# Side-chain swaps in a nanobody against an HxlR-type protein

The target is an HxlR-type helix-turn-helix domain-containing protein from Ktedonobacterales. The modelled binding site is mostly helical and mixes small and aliphatic side chains with charged ones.

Target sequence: MLELIADKWTALIFALLERQPTRFNELQRAIDGISHKVLTQTLRNLEQRGIVQRKITPTNPPAVEYSLSPLGITLIPLMAMLRQWAEEHMEEVEQARLVYGEKEEKIYG

Starting nanobody (VHH) sequence: QLQLVESGGGLVQAGGSMRLSCAASRNIEYMLMGWHRQAPGKQRELVAKILLILPDYADSVKGRFTISRDNTKNTVYLQMNSLKVEDTAVYYCAAGYNFNTWDYWGQGTQVTVSS

Co-folded model of the target and the binder:
């Protein structure tokens, strides 16, 4: 679950499905760089966990749309908080990486 | 901290056109971006928003305004055509991490439409 939620594709899918129920091809077109296989696997993983739902509209041909379930909707603010934390602390994280690299260089170098 | 700076506002005759720009201090490709406006004595209202390539518009501007973005310049645009006196307002650029929340705001740019 946590690995799936931390995935960047999941975050974009959530934002698009919060906007409105969306067809597979529309999701793929909106998310530059996502493959059909990755989108399929991500949506299946979310559906298996009750986070995303499929709705089949009886058109000709039938239309399949994805939407967030009530459970999936509860994740929206949490995913936004994680992204906000990451954006707000990137300088601190990068500085810690630089300090660590200097220690490794002195010890092992 | 994301910073947003609007430009392009000013005075324009009714029926005319104007383009607003919003320069972001870093990459905005995966953020919800939008334009809001506030007329004197009125509440701030959403004008347009864009998520990835998908725009959404307030009914009052649909067909006249176009939101777009250039991710290579970290910039969002609002093309305003067929301007009306009722479009007179301060226009604010905003950004957020989900579809309905605005976490960052610009300082605003004045648009005045004269008859």
């Amino acid at each position: 679950m946590l690995e799936l939620i931390a995935d960047k594709w999941t975050a974009l899918i959530f934002a698009l499905l919060e906007r409105q129920p969306t067809r597979f091809n529309e999701l793929q077109r909106a998310i530059d760089g996502i493959s059909h296989k990755v989108l399929t696997q991500t949506l299946r993983n979310l559906e298996q966990r009750g986070i995303v739902q499929r709705k089949i509209t009886p058109t000709n041909p039938p239309a399949v749309e994805y939407s967030l379930s009530p459970l999936g909707i509860t994740l929206i603010p949490l995913m936004a908080m994680l992204r906000q934390w990451a954006e707000e602390h990137m300088e601190e994280v990068e500085q810690a990486r630089l300090v660590y690299g200097e220690k490794e260089e002195k010890i092992y170098g | 901290q994301l910073q947003l700076v609007e430009s392009g506002g000013g005075l324009v005759q009714a029926g005319g056109s104007m383009r607003l720009s919003c320069a972001a201090s870093r990459n905005i490709e995966y953020m919800l971006m939008g334009w809001h406006r506030q007329a004197p004595g009125k509440q701030r209202e959403l004008v347009a928003k864009i998520l990835l390539i998908l725009p959404d518009y307030a009914d009052s501007v649909k067909g006249r305004f176009t939101i777009s973005r250039d991710n290579t310049k970290n910039t969002v645009y609002l093309q305003m055509n067929s301007l009306k006196v009722e479009d007179t307002a301060v226009y604010y650029c905003a950004a957020g991490y989900n579809f309905n929340t605005w976490d960052y705001w610009g300082q605003g740019t004045q648009v005045t439409v004269s008859s």

All structures and binding changes here are computed predictions, not measurements. Numbering runs sequentially along each chain and follows no antibody scheme. Every swap is made in the nanobody, and each trial is compared with the parent sequence, the best design up to that point.

## Trial 1: Tyr30→Phe and Asn98→Gly

Tyr30 in CDR1 rests on target Leu12 and makes a backbone hydrogen bond to target Arg83, while Asn98 in CDR3 touches target Ile76. The calculation strongly disfavors the pair, and no reliable complex emerges. Glycine may cost a contact and loosen CDR3, but the two effects are not separated here.

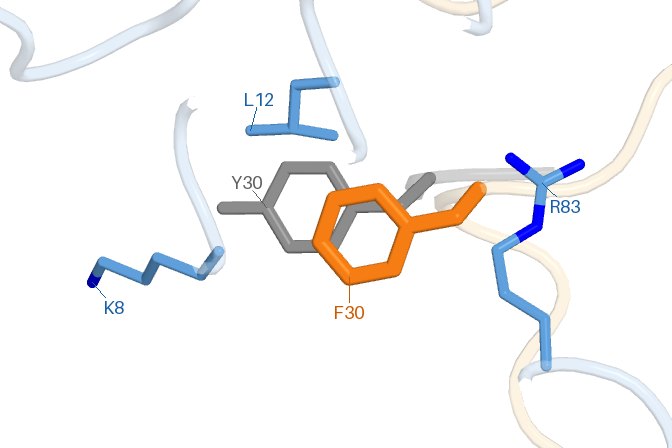
Tyr30→Phe beside target Lys8, Leu12 and Arg83, with the old side chain in gray, the new one in orange and target residues in blue. Only one of the repeated predictions is pictured each time, with dashes for its possible hydrogen bonds; some don't hold up in repeat predictions, and the text doesn't count them.

## Trial 2: Leu51→Met and Asp56→Glu

In CDR2, Leu51 lies against target Ala15 and Leu16, and Asp56 forms a salt bridge with target Arg19. This variant is strongly disfavored and cannot be placed with confidence. Both swaps keep the chemistry but extend the reach, so one or both positions may be sensitive to length.

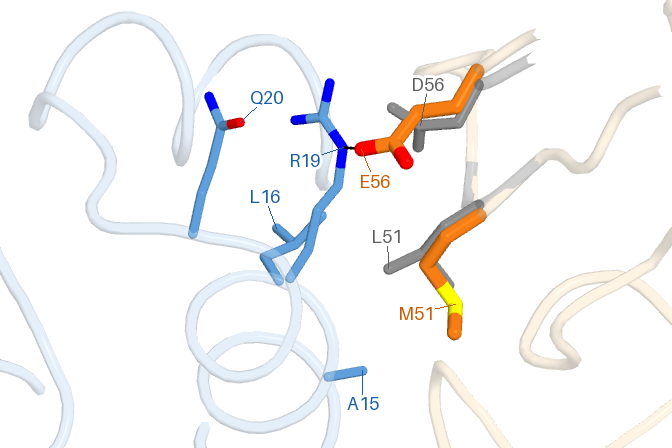
Leu51→Met and Asp56→Glu near target Ala15, Leu16 and Arg19.

## Trial 3: Arg26→Phe and Tyr30→Thr

Arg26 in CDR1 forms a salt bridge with target Glu87, and Tyr30 contacts target Leu12 and Arg83. The calculation is roughly indifferent, so the parent sequence stays. Phe26 still touches Glu87 without the charge pairing. Thr30 adds a hydrogen bond to Arg83, and binder Leu2 meets target Glu87 and Glu88, so gains may offset the loss.

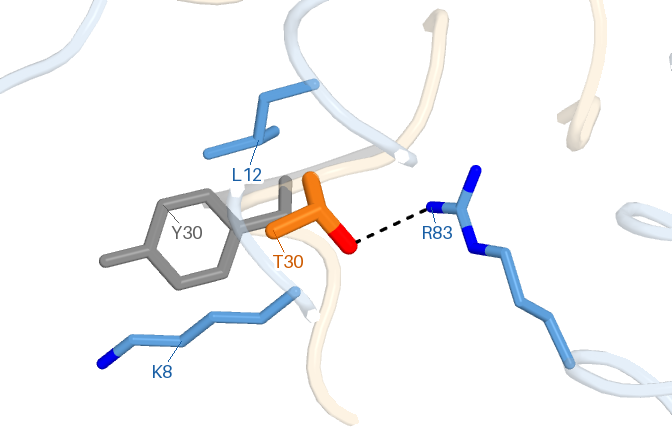
Tyr30→Thr with target Lys8, Leu12 and Arg83.

## Trial 4: Pro55→Tyr and Asn98→Lys

Pro55 in CDR2 only grazes target Arg19, and Asn98 sits against target Ile76. The pair is heavily disfavored, with no dependable binding mode. Losing proline could relax CDR2, or a charge could suit the nonpolar Ile76 poorly.

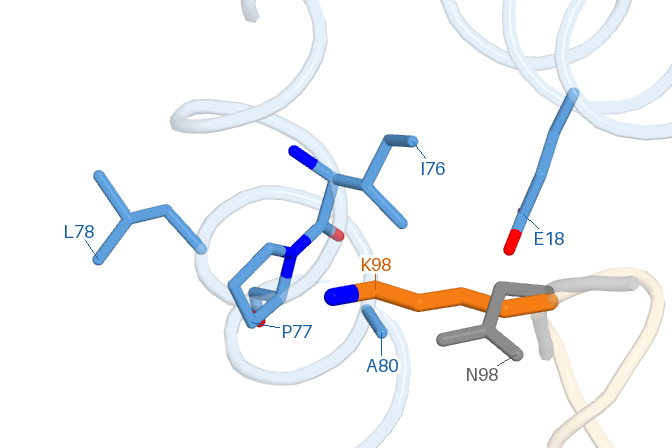
Asn98→Lys, overlaid on the parent's pose, near target Glu18, Ile76 and Ala80.

## Trial 5: Arg26→Lys and Leu54→Glu

Arg26 pairs with target Glu87, while Leu54 in CDR2 lies along target Arg19. The calculation disfavors this variant by a wide margin and leaves its placement uncertain. Although both new charges look complementary, lysine lacks arginine's hydrogen-bond geometry and glutamate gives up nonpolar surface, and either could matter.

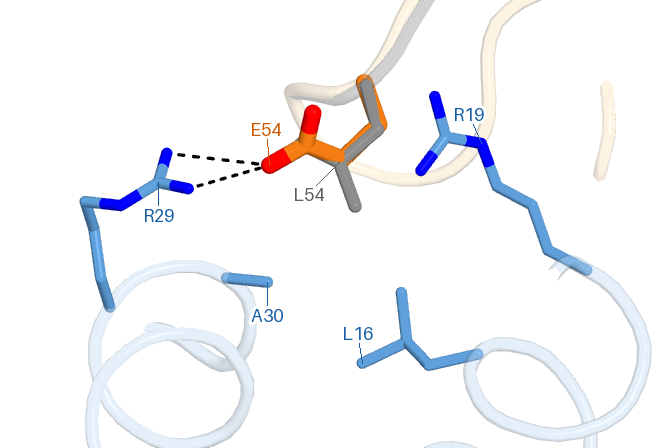
Leu54→Glu among target Leu16, Arg19, Arg29 and Ala30.

## Trial 6: Ile53→Lys

Ile53 in CDR2 touches target Ala30. The swap is favored by the calculation and enters the parent sequence. Lys53 forms a salt bridge with target Asp32 and a hydrogen bond to the backbone of target Arg29, while binder Tyr97 gains a hydrogen bond to target Glu87. A long, positive side chain probably suits this spot, where a helix gives way to a loop bearing an acid.

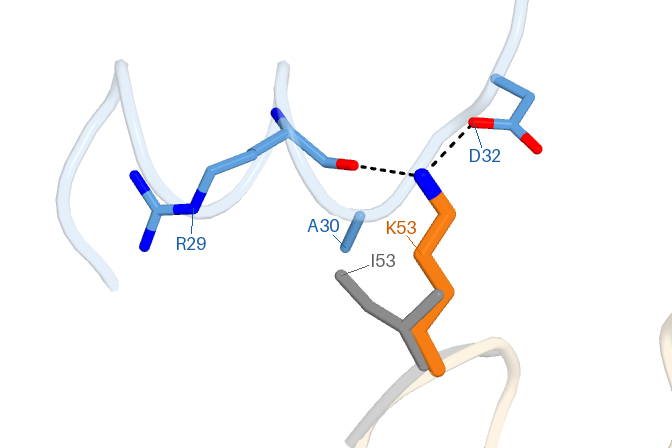
Ile53→Lys with target Arg29, Ala30 and Asp32.

## Trial 7: Tyr30→Leu and Leu51→Val

Tyr30 contacts target Leu12 and Arg83, and Leu51 covers target Ala15 and Leu16. The calculation disfavors the combination. Both positions keep their nonpolar contacts and CDR2 adds others, but Leu30 lacks the backbone bond to Arg83. Binder Tyr97 also loses its packing against target Ala80 and Arg83 and its hydrogen bond to Glu87, suggesting a shift at CDR3's expense.

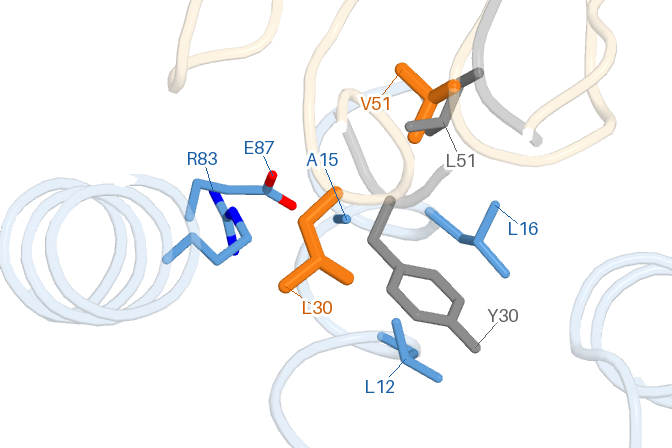
Tyr30→Leu and Leu51→Val with target Leu12, Ala15, Leu16 and Arg83.

## Trial 8: Leu52→Ile and Tyr97→Trp

Leu52 in CDR2 touches target Leu16 and Ala30, while Tyr97 in CDR3 spans target Ala80, Arg83, Gln84 and Glu87. Together the swaps are disfavored. Ile52 trades Ala30 for target Leu12, and Trp97 loses Ala80. Despite new CDR2 contacts, binder Tyr30 loses its bond to Arg83 and binder Asn98 leaves target Ile76. The larger ring may fit the helix less well, though it is not tested alone.

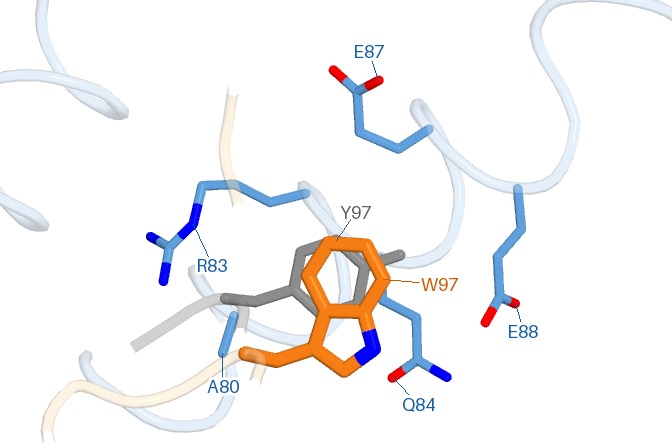
Tyr97→Trp against target Ala80, Arg83, Gln84 and Glu87.

## Trial 9: Tyr30→Asn and Asp103→Gln

Tyr30 meets target Leu12 and Arg83, whereas Asp103 in CDR3 has no consistent partner on the target. The calculation favors the pair, and both swaps carry forward. Asn30 keeps tyrosine's contacts, Gln103 reaches target Gln84, and binder Gln1 meets target Glu88, although Tyr97 loses its hydrogen bond to target Glu87. Removing a negative charge near this acidic stretch may help, but neither swap can be credited alone.

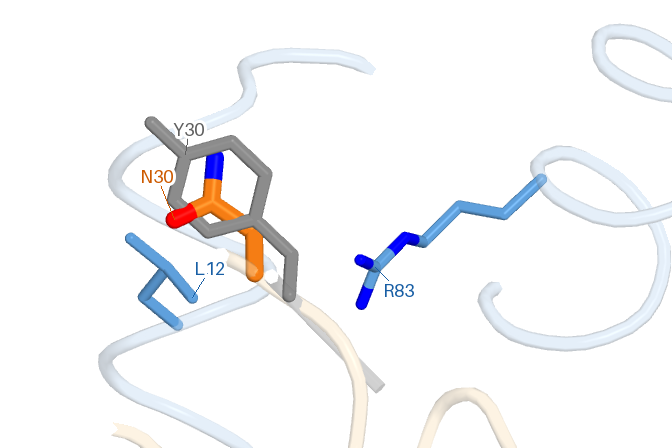
Tyr30→Asn with target Leu12 and Arg83.

## Trial 10: Tyr97→Lys

Tyr97 lies across target Ala80, Arg83 and Gln84, with a backbone hydrogen bond to Arg83. This single swap is strongly disfavored, and the predicted complex becomes unreliable. Lysine probably cannot replace the ring's broad packing surface, and it may also repel Arg83.

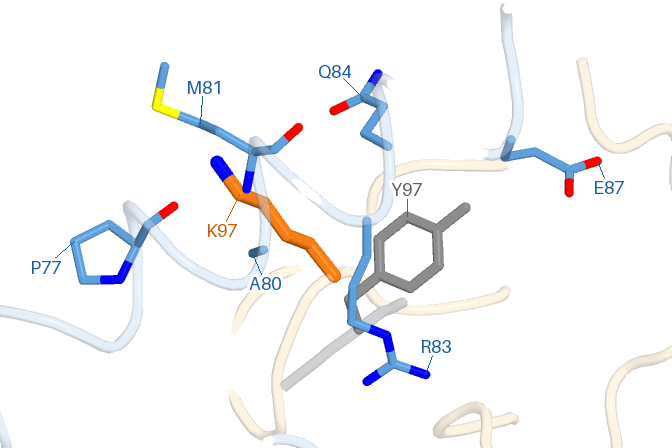
Tyr97→Lys, overlaid on the parent's pose, near target Ala80, Arg83, Gln84 and Glu87.

## Trial 11: Leu52→Thr and Tyr97→Phe

Leu52 now touches target Leu12, Leu16, Ala30 and Ile31, and Tyr97 covers target Ala80, Arg83 and Gln84. Favored by the calculation, this variant becomes the parent sequence. Thr52 packs only against Ala30 but hydrogen-bonds to its backbone. Phe97 keeps the ring's contacts and adds packing against target Glu87, as do binder Arg26 and Tyr104. The gain may come from the new bond, the fit around Glu87, or both.

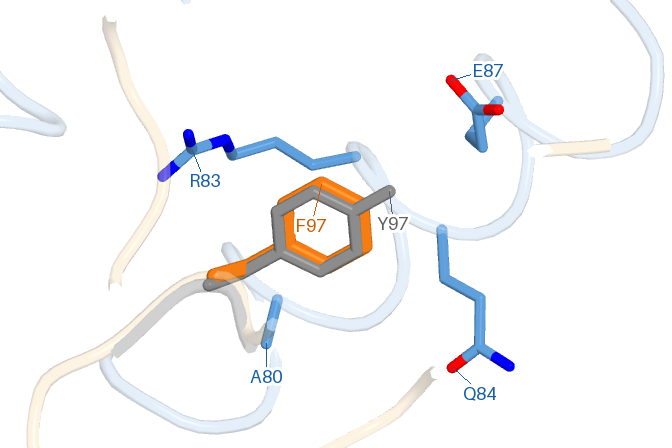
Tyr97→Phe against target Ala80, Arg83, Gln84 and Glu87.

## Trial 12: Phe97→Tyr

Phe97 contacts target Ala80, Arg83, Gln84 and Glu87. Restoring the hydroxyl is about neutral in the calculation, and Phe97 stays. Tyr97 keeps all but the Glu87 contact. Since either ring serves, Thr52 is the likelier source of the previous gain.

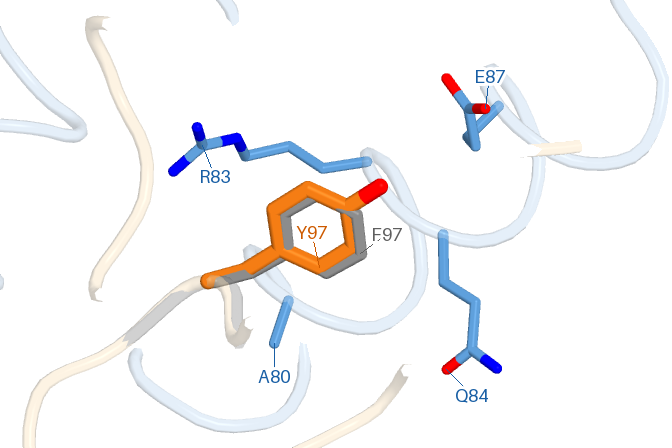
Phe97→Tyr with target Ala80, Arg83, Gln84 and Glu87.

## Trial 13: Lys53→Ile and Leu54→Ile

Lys53 bonds to target Asp32 and the Arg29 backbone, and Leu54 leans on target Arg19. The calculation strongly disfavors the pair and finds no convincing arrangement. Losing lysine's polar contacts is a likely cause, in line with trial 6, though Ile54 may contribute.

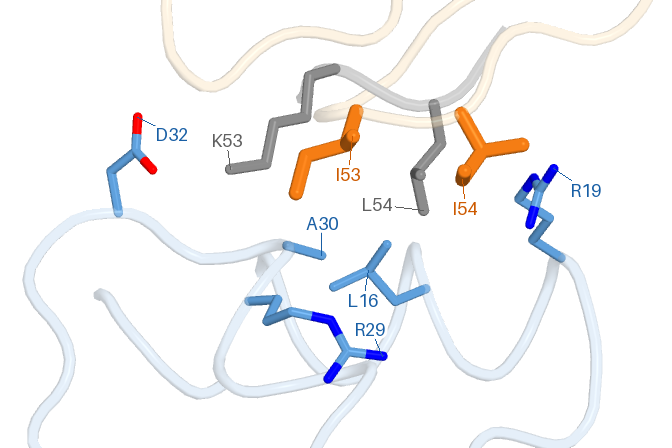
Lys53→Ile and Leu54→Ile, overlaid on the parent's pose, near target Arg19, Arg29, Ala30 and Asp32.

## Trial 14: Thr52→Gln and Phe99→Met

Thr52 bonds to the backbone of target Ala30, while Phe99 in CDR3 rests on target Glu18 and Arg19. The variant is heavily disfavored. Gln52 bonds instead to the backbone of target Asp32, and binder Lys53 loses its bond to target Arg29. Met99 retains phenylalanine's contacts and adds target Ala15. The longer glutamine may displace CDR2, but the contacts do not fully explain so large a drop.

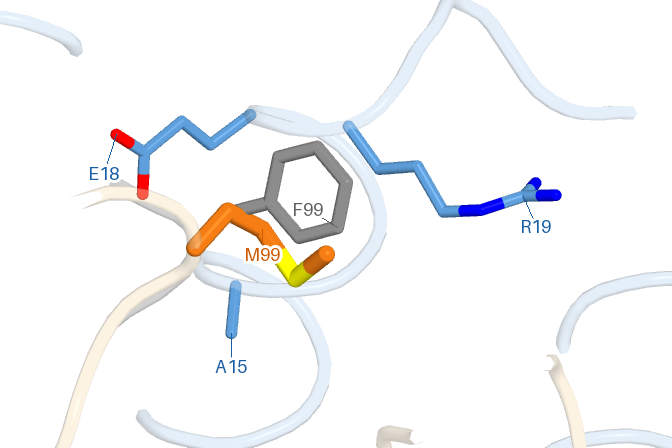
Phe99→Met with target Ala15, Glu18 and Arg19.

## Trial 15: Leu54→Ile and Asn100→Lys

Leu54 touches target Arg19, and Asn100 in CDR3 hydrogen-bonds to target Glu18. The calculation shows no clear preference, so neither swap is kept. Ile54 maintains the Arg19 contact, which points further toward Lys53's loss in trial 13. Lys100 touches Glu18 without a salt bridge, and a new bond from binder Tyr104 to target Glu88 may offset the lost one.

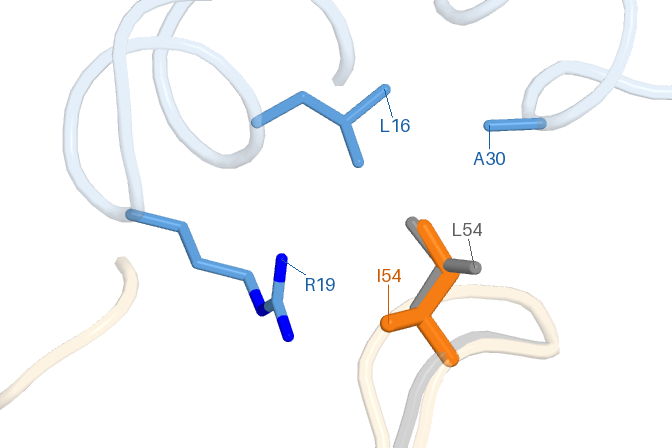
Leu54→Ile near target Leu16, Arg19 and Ala30.

## Trial 16: Asn100→Asp

Asn100 makes a hydrogen bond to target Glu18. The swap is disfavored by the calculation. Asp100 has nearly the same shape, but it loses that bond and places a negative charge beside Glu18, which probably outweighs new CDR2 contacts with target Ala30.

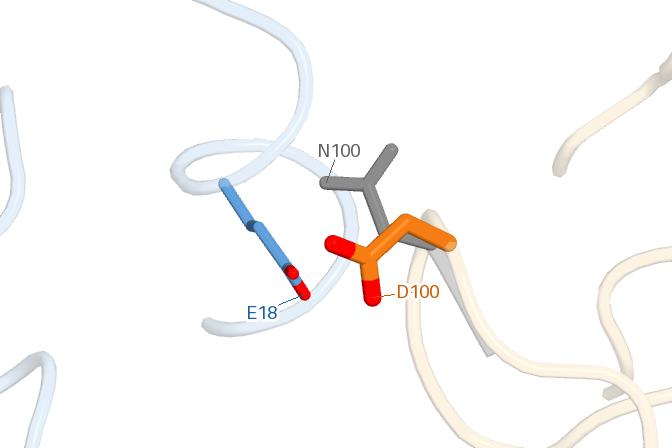
Asn100→Asp beside target Glu18.

## Trial 17: Asn30→Phe

Asn30 touches target Leu12 and makes a backbone hydrogen bond to target Arg83. The computed result is essentially unchanged, and Asn30 stays. Phe30 keeps both contacts and reaches target Lys8 and Trp9, so extra packing here appears to bring little net benefit.

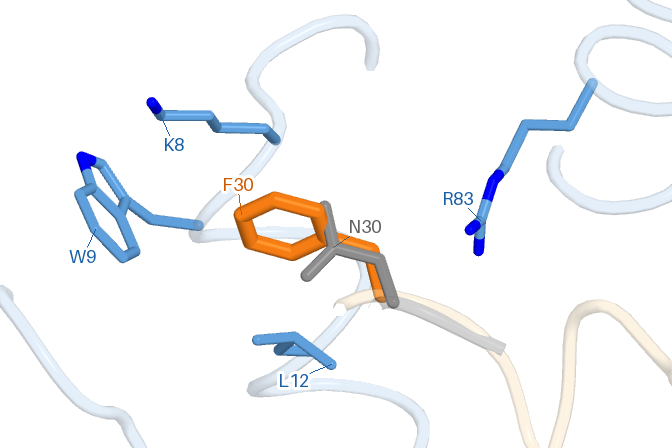
Asn30→Phe with target Lys8, Trp9, Leu12 and Arg83.

## Trial 18: Leu54→Lys and Asn98→Gly

Leu54 rests on target Arg19, and Asn98 on target Ile76. The pair is strongly disfavored, leaving no trustworthy contacts to read. Lysine may repel Arg19, and glycine may make CDR3 too flexible. Every variant lacking Asn98 fares poorly, but each also carries a second swap.

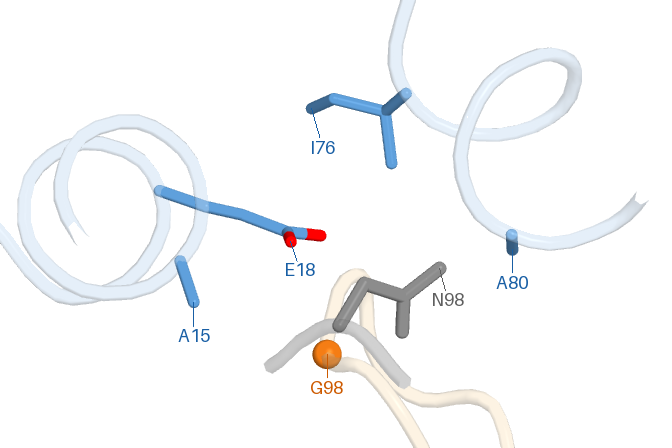
Asn98→Gly, overlaid on the parent's pose, near target Ala15, Glu18, Ile76 and Ala80.

## The top-ranked design

The best design is the trial 11 variant, carrying Tyr30→Asn, Leu52→Thr, Ile53→Lys, Tyr97→Phe and Asp103→Gln. The calculation strongly favors it over the start, and its interface is predicted with moderate confidence.

Final sequence: QLQLVESGGGLVQAGGSMRLSCAASRNIENMLMGWHRQAPGKQRELVAKILTKLPDYADSVKGRFTISRDNTKNTVYLQMNSLKVEDTAVYYCAAGFNFNTWQYWGQGTQVTVSS

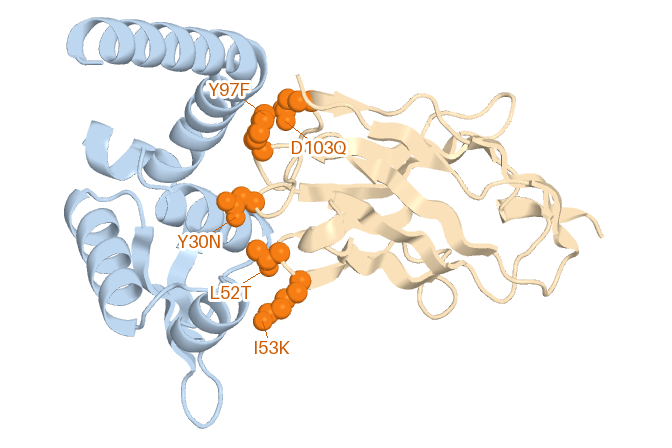
The whole final complex, with the target in pale blue, the binder in pale orange and side chains that differ from the start as orange spheres.

## What this target wants from a binder

The predictions favor phenylalanine or tyrosine at binder position 97, lying along the target helix from Ala80 to Glu87. In CDR2 they favor Lys53 reaching target Asp32 and the Arg29 backbone, and probably a short hydrogen-bonding residue, Thr52, at target Ala30. Neutral Asn100 suits target Glu18, and Gln103 is favored together with Asn30. Position 30 accepts both small polar and aromatic residues, and the tolerated variants all keep its backbone bond to target Arg83.

The favored design also retains Leu51 on target Ala15 and Leu16, Asn98 on target Ile76, and Arg26 paired with target Glu87 and Glu91. Binder Leu54, Asp56 and Phe99 surround target Arg19. Evidence for these positions comes only from paired swaps, in which Phe26 and Ile54 can be tolerated.

The predictions argue most directly against lysine at binder position 97 and aspartate at 100. With less certainty, they also argue against tryptophan at 97, glutamine at 52, either charge at 54, and replacing Leu51, Asp56, Asn98 or Phe99.